The target is an EthD family reductase from Natrarchaeobius.

Target sequence (possibly one domain of the protein): MYKAVFMLSRAADLTQEEFVEYWETKHAPIATEIPNLERYAICPATDPEKSPHDGMAELAFESEDDLYAALDSDEFGRVQRDAGEFSDPDSVEFMIVDERAQTETDD

Starting nanobody, numbered sequentially along the chain: EVQLVESGGGLVQAGGSLGLSCSASGLTSGYNTMGWYRQAPGKQREFVARISGRGRTNYADTVKGRFTISRDNAKNTVYLQMNSLKPEDTAVYYCSSDFFGYREYWGQGTLVTVSS

Predicted structure:
Amino acid sequence: MYKAVFMLSRAADLTQEEFVEYWETKHAPIATEIPNLERYAICPATDPEKSPHDGMAELAFESEDDLYAALDSDEFGRVQRDAGEFSDPDSVEFMIVDERAQTETDD
Amino acid sequence: EVQLVESGGGLVQAGGSLGLSCSASGLTSGYNTMGWYRQAPGKQREFVARISGRGRTNYADTVKGRFTISRDNAKNTVYLQMNSLKPEDTAVYYCSSDFFGYREYWGQGTLVTVSS
């Protein structure tokens, strides 16, 4: 799978708890509207003081073309706009990865 | 769809001032580094100014002290204030947006003509 990976930090006026609550209850419903999205995961840092960022988001797509189409979508524009409500947009680090699972779970 | 639309170009006398704007649709400027480039007839496109999501600015030496880039994230708009204009500033000015080096978007350009 191809993944868009965001590492992000909370807005200056939020606690980690407030950051995670907004992300899970307000931001995530907006992000799930992104076209072609196969999986969306929010990954809050377990210990922000030890981490370079306060959390990580993963957006998984079946193909690289689907990922780039999603980046161009109006839905992604709404995600970028809402991110300013709970995160510092200037702290964001981003990469596109080709996930190559090294283990499988038997059914 | 991401679209960049420039406006504010026109004819101005040397020593004058002109303000350009660039409206972005389909994205916010929060993640993207926004910028201005220009291309005079028969010349290569050259960098003019850029502004990061944090508001850090960078200018070409040829415009430093005369041009100011700014952004309004609420309006998804980037501005270029051009003062003390010279005939050599005559060019088509292009707005640009860069998403972490993965996607680069360009406007169609707006013509600025500085007469002597």
């Amino acid at each position: 799978m191809y993944k868009a990976v965001f590492m992000l930090s909370r807005a200056a006026d939020l606690t980690q708890e407030e950051f995670v609550e907004y992300w899970e209850t307000k931001h995530a419903p907006i992000a799930t509207e992104i076209p072609n999205l196969e999986r969306y995961a929010i990954c809050p840092a377990t210990d922000p003081e030890k981490s370079p960022h306060d959390g990580m988001a993963e957006l998984a797509f079946e193909s690289e073309d689907d990922l780039y189409a999603a980046l161009d979508s109006d839905e992604f524009g709404r995600v970028q706009r809402d991110a300013g409500e709970f995160s510092d947009p200037d702290s964001v680090e981003f990469m596109i990865v080709d996930e190559r699972a090294q283990t499988e779970t038997d059914d | 769809e991401v679209q960049l639309v420039e406006s504010g170009g026109g004819l101005v006398q040397a020593g004058g001032s002109l303000g350009l704007s660039c409206s972005a649709s389909g994205l916010t400027s929060g993640y993207n580094t926004m910028g201005w480039y220009r291309q005079a007839p028969g010349k290569q496109r050259e960098f003019v100014a850029r502004i990061s999501g944090r508001g850090r600015t960078n200018y070409a030496d040829t415009v430093k002290g005369r041009f100011t880039i700014s952004r309004d994230n609420a309006k998804n708009t980037v501005y270029l204030q051009m003062n003390s204009l010279k005939p050599e500033d005559t060019a088509v000015y292009y707005c640009s947006s860069d998403f972490f080096g993965y996607r680069e978007y360009w406007g169609q350009g707006t013509l600025v003509t500085v007469s002597s």

The structures and binding effects described here are computed estimates, and none has been measured.

## Candidate 1

R54G removes a CDR2 arginine that packs against the target's D90, forms a salt bridge with it and hydrogen-bonds to it through the binder's backbone. Predicted binding rises, and this candidate becomes the running best. Glycine keeps the backbone bond, the binder's R56 takes over the packing and salt bridge, and its F99 gains contact with the target's Q80. R56 may simply be the better-placed partner for D90.

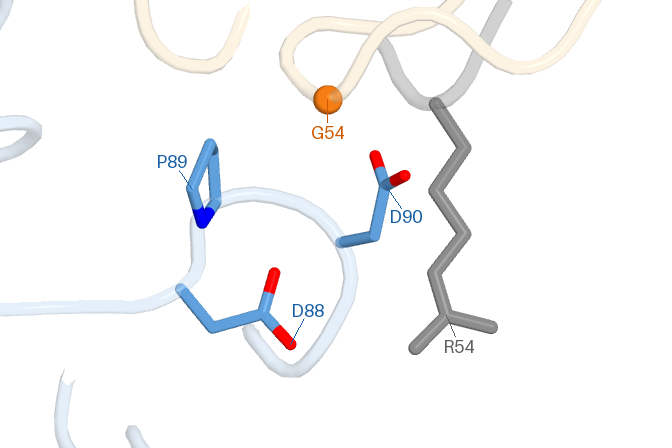
R54G beside target residues D88, P89 and D90, with the old side chain gray, the new one orange and the target's residues blue. In every panel, a dashed line is a polar contact in that particular model; the discussion ignores those that don't recur across predictions.

## Candidate 2

G30L adds a side chain in CDR1, where glycine only grazes the target's Q80 and P89. The edit seems to leave predicted complex formation unaffected and is not kept. Leucine packs against both residues and the target's A83, but in this version of the loop the added contact brings no evident gain.

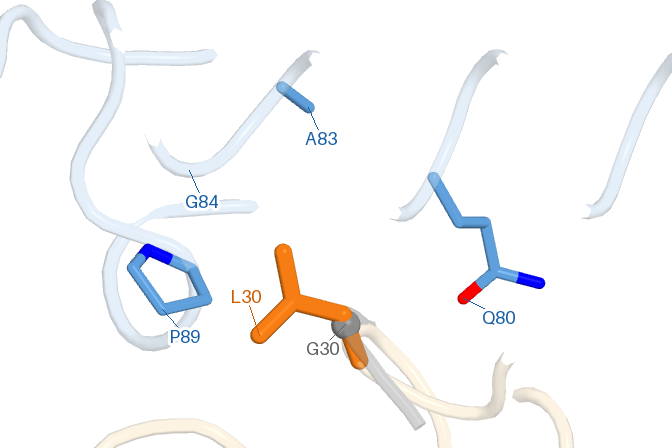
G30L near target residues Q80, A83, G84 and P89.

## Candidate 3

Y31I replaces a CDR1 tyrosine that lies against the target's F6, Q80, A83, P89 and V92, with a backbone hydrogen bond to Q80. The modelled variant is seemingly no different as a binder, so tyrosine stays. Isoleucine loses A83 and the hydrogen bond but retains the other packing, suggesting that hydrophobic bulk matters more here than the ring.

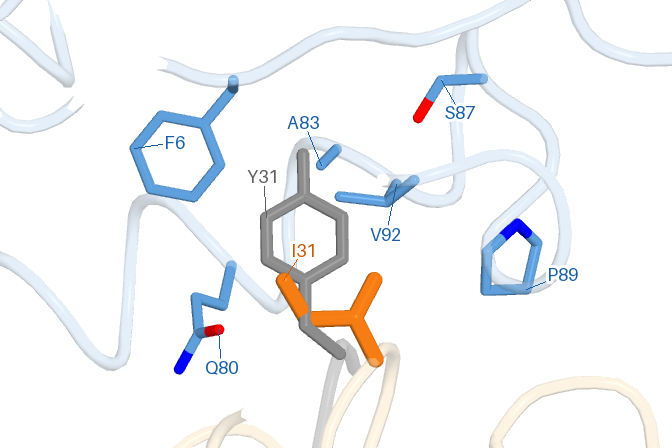
Y31I among target residues F6, Q80, A83, P89 and V92.

## Candidate 4

Y105W changes a CDR3 tyrosine that hydrogen-bonds to the target's D72. The result is predicted to be comparable to the running best and is set aside. Tryptophan only brushes the target's L71 and D72, and the binder's Y102 loses contact with the target's Y68. The hydrogen bond apparently contributes little.

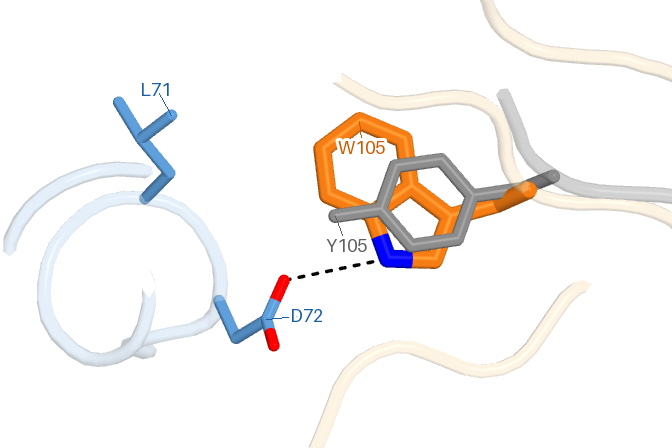
Y105W beside target residues L71 and D72.

## Candidate 5

L27A+S29R alters two CDR1 residues: L27 lightly touches the target's G77 and Q80, while S29 has no persistent contact. This binder is predicted to outbind the running best, and both edits are carried forward. Alanine settles against the target's G77, R78 and R81. Arginine packs on the target's G77 and Q80 and hydrogen-bonds to the backbone of L71, D72 and S73, probably through their carbonyl oxygens. Either edit, or both, could account for the gain.

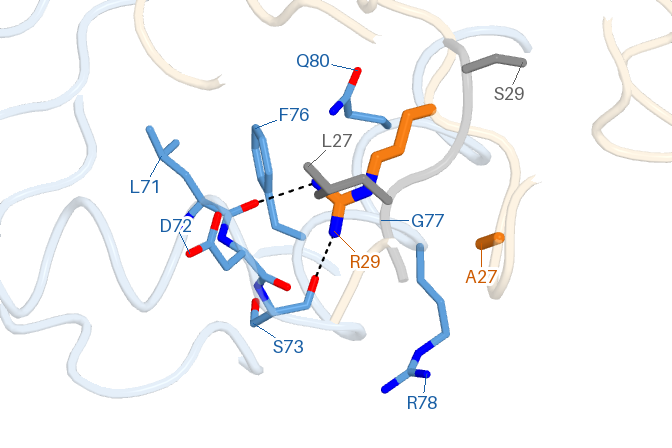
L27A+S29R with target residues L71, D72, S73, G77, R78 and Q80.

## Candidate 6

R29N shortens the side chain that bonds to the target's L71–S73 backbone and rests on G77 and Q80. The edit hurts computed binding and is rejected. Asparagine makes only glancing contact with the target's Q80 and R81, and the binder's A27 shifts from the target's G77 and R78 toward F76 and Q80. Asparagine is probably too short to replace arginine's hydrogen bonds.

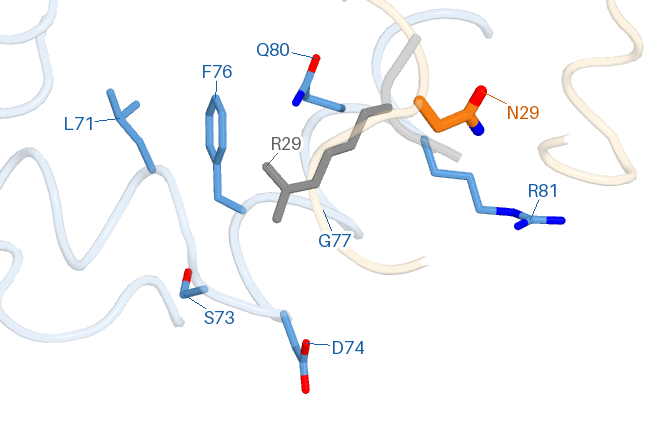
R29N near target residues L71, S73, G77, Q80 and R81.

## Candidate 7

Y31F removes the hydroxyl from the ring packed against the target's F6, Q80, A83, P89 and V92. Predicted binding stays level, and the running best is unchanged. Phenylalanine preserves all of these contacts and the backbone bond to Q80, so the hydroxyl appears dispensable.

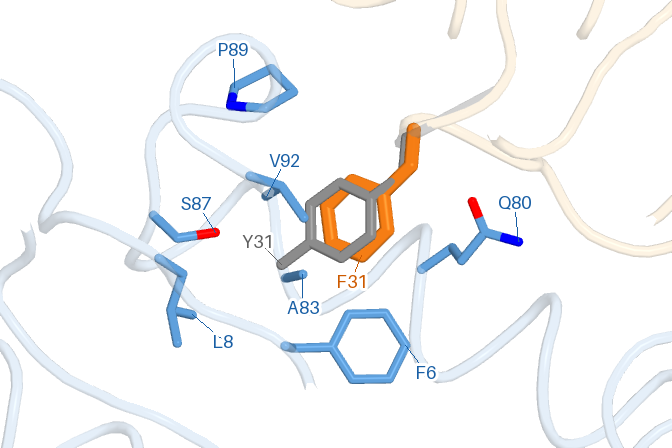
Y31F among target residues F6, Q80, A83, P89 and V92.

## Candidate 8

Y31N puts a small amide into the same largely nonpolar pocket, in place of tyrosine. The edit seems to strongly disfavor complex formation in the model and is discarded. Asparagine touches and hydrogen-bonds to the target's Q80 alone. The binder's A27 also loses the target's G77 and R78, and its R29 loses the bond to L71. An underfilled pocket may unsettle the surrounding loop.

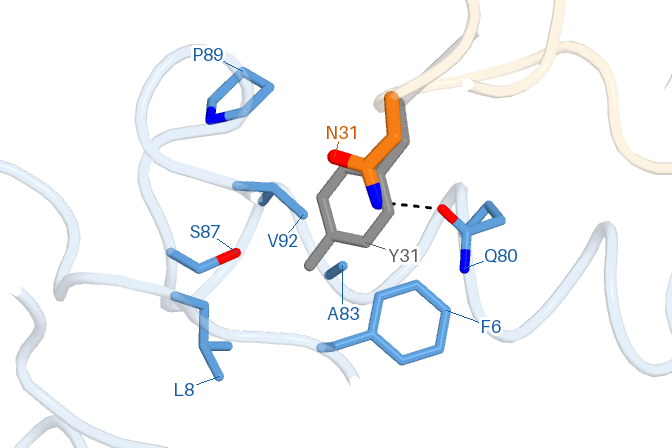
Y31N with target residues F6, Q80, A83, P89 and V92.

## Candidate 9

T28S+Y31G trims two CDR1 residues: T28, whose backbone hydrogen-bonds to that of the target's R81, and the pocket-filling Y31. The modelled variant is seemingly a weaker binder and is not kept. Serine packs on R81 without the bond, and glycine scarcely reaches the target's Q80. The emptied pocket is a plausible cause, though the two edits are not separated.

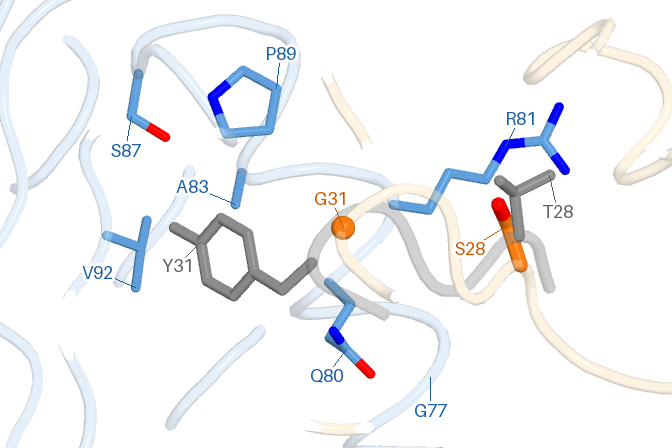
T28S+Y31G near target residues Q80, R81, A83, P89 and V92.

## Candidate 10

Y102K replaces a CDR3 tyrosine that packs against the target's Y68, F94, M95 and I96 and hydrogen-bonds to the I96 backbone. This candidate is predicted to be a far weaker hit than the running best and is dropped. No reliable bound arrangement emerges. A flexible, charged lysine is probably a poor substitute for a flat ring on this hydrophobic surface.

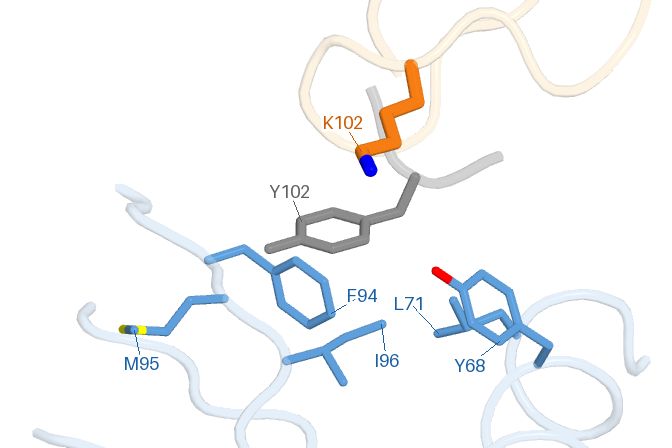
Y102K, laid onto the earlier design's pose, with target residues Y68, F94, M95 and I96.

## Candidate 11

F100Y+R103W edits CDR3, where F100 contacts the target's V92 and F94, and R103 packs on Y68 and L71 and forms a salt bridge with D72. The binder is predicted to underperform the running best by a wide margin, and neither edit is kept. Tyrosine retains its predecessor's contacts, while tryptophan adds the target's F94 and I96 but gives up the salt bridge. The binder's R29 trades its bond to the D72 backbone for a salt bridge and meets the target's F76, and the binder's A27 loses G77 and R78. The lost charge, a buried hydroxyl or the CDR1 rearrangement could each be responsible.

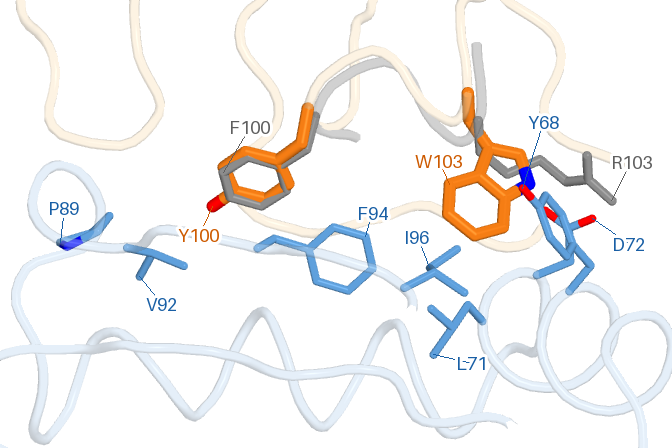
F100Y+R103W with target residues Y68, L71, D72, V92, F94 and I96.

## Candidate 12

T28Y+N32H enlarges two CDR1 residues: T28, backbone-bonded to the target's R81, and N32, hydrogen-bonded to the target's Q80. The pair hurts predicted binding and is rejected. Tyrosine packs on the target's G77, Q80 and R81 and moves its backbone bond to Q80, which histidine only grazes. Despite new contacts from the binder's G30 and Y31, its R29 loses bonds to the target's L71 and D72, and its A27 loses R78. Together the larger residues appear to displace the loop.

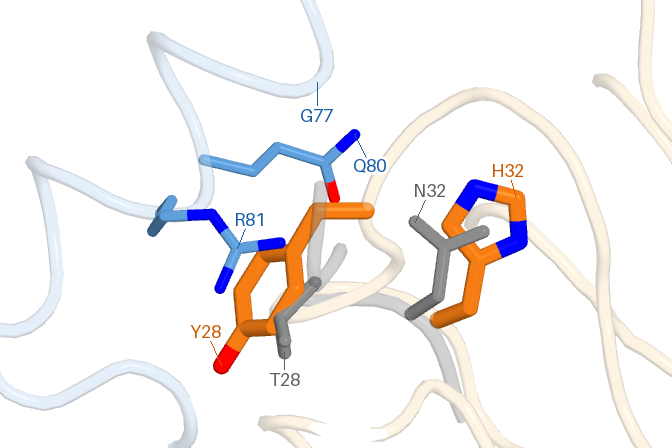
T28Y+N32H beside target residues G77, Q80 and R81.

## Candidate 13

G30L+Y31K replaces both the glycine skimming the target's Q80 and P89 and the tyrosine in the F6/V92 pocket. Predicted binding drops sharply, and the running best stands. The model cannot place this binder with confidence. Lysine is the likelier cause, since burying a charge is costly and G30L alone was tolerated, albeit in an earlier design.

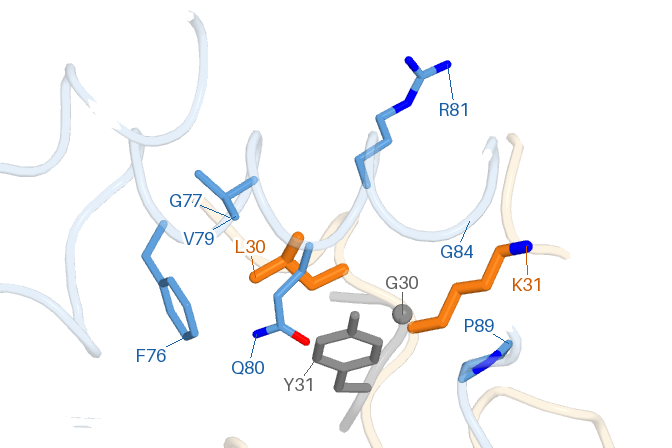
G30L+Y31K, laid onto the earlier design's pose, near target residues F76, Q80, R81 and P89.

## Candidate 14

A27D introduces a negative charge where alanine sits against the target's G77, R78 and R81. The edit seems to strongly disfavor the predicted complex and is discarded. With no dependable pose, contacts cannot explain the result. Aspartate may be hard to desolvate against the helix, or may be repelled by the target's nearby D74 and E75.

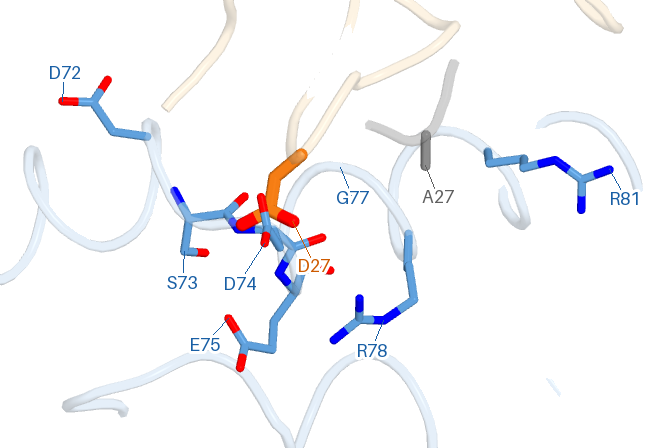
A27D, laid onto the earlier design's pose, near target residues D74, E75, G77, R78 and R81.

## Candidate 15

R29Q substitutes a neutral amide for the arginine bonded to the target's L71–S73 backbone. The modelled variant is seemingly a weaker binder, so arginine stays. Glutamine finds no lasting contact, and the binder's A27 again loses the target's G77 and R78. Both amides thus fall short, suggesting that the site needs arginine's reach and charged, hydrogen-donating tip.

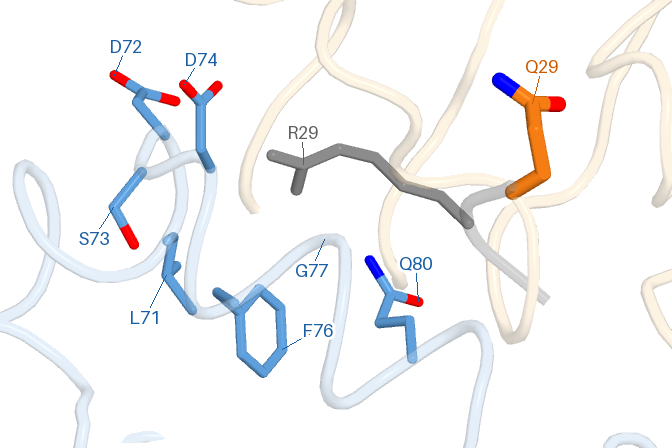
R29Q with target residues L71, D72, S73, G77 and Q80.

## Candidate 16

G30R places a long, positive side chain where glycine lightly meets the target's Q80 and P89. This candidate is predicted to be a much weaker hit than the running best and is not kept. Arginine packs on the target's Q80 and R81, while the binder's R29 loses its bond to the D72 backbone and its R103 loses L71. Repulsion from R81 is a possible cause.

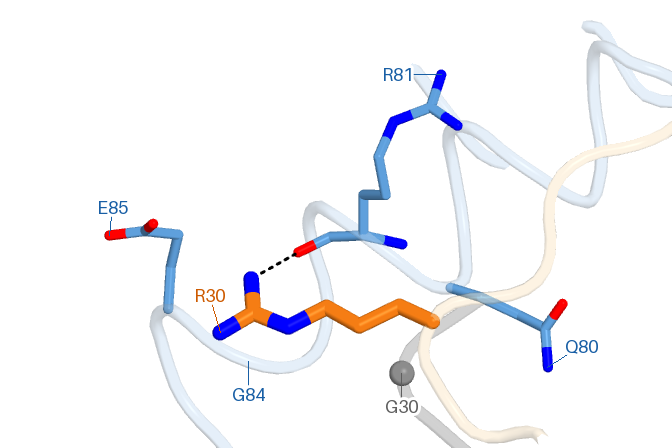
G30R beside target residues Q80, R81, G84 and E85.

## Candidate 17

G30L again replaces the glycine near the target's Q80 and P89, now on its own in the loop carrying A27 and R29. The binder is predicted to outbind the running best by a wide margin and replaces it. Leucine packs against the target's R81 and P89, although the binder's A27 loses G77 and its R103 loses Y68 and L71. The contacts alone do not explain so large a gain. Since the same edit was neutral before L27A+S29R, the altered loop probably presents leucine more favorably.

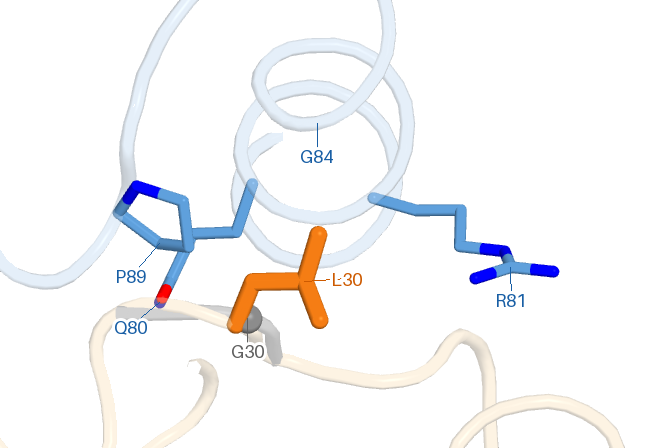
G30L near target residues Q80, R81, G84 and P89.

## Resulting design

The best design overall carries L27A+S29R+G30L+R54G. It is predicted to bind far better than the starting nanobody, with a confidently modelled interface.

Final sequence: EVQLVESGGGLVQAGGSLGLSCSASGATRLYNTMGWYRQAPGKQREFVARISGGGRTNYADTVKGRFTISRDNAKNTVYLQMNSLKPEDTAVYYCSSDFFGYREYWGQGTLVTVSS

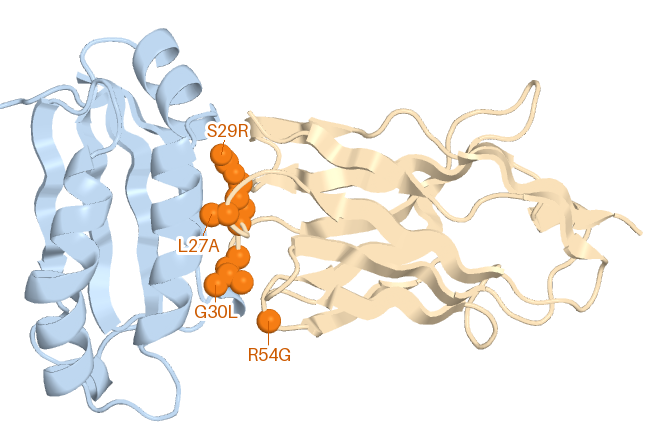
The final complex, with the target pale blue, the binder pale orange and the side chains that differ from the start as orange spheres.

## What the predictions favor

In CDR1, the predictions favor a small, uncharged residue at 27 against the target's helix, and arginine at 29 to reach the target's L71–S73 backbone. With those in place, leucine is favored at 30, against the target's R81 and P89. Position 31 needs hydrophobic bulk for the target's F6/P89/V92 pocket, where tyrosine, phenylalanine and isoleucine perform similarly. The binder's T28 and N32 bond to the target's R81 and Q80, though neither was varied alone.

In CDR2, glycine is favored over arginine at 54, leaving the binder's R56 to pair with the target's D90. In CDR3, the aromatic F99, F100 and Y102 cover the hydrophobic surface around the target's F94, and the binder's R103 pairs with the target's D72. Position 105 accepts tyrosine or tryptophan.

The predictions argue against aspartate at 27, amides at 29, arginine at 30, small or charged residues at 31 and lysine at 102, as well as the pairs T28Y+N32H and F100Y+R103W. They also suggest that an edit that is neutral in one version of a loop can become valuable once its neighbors change.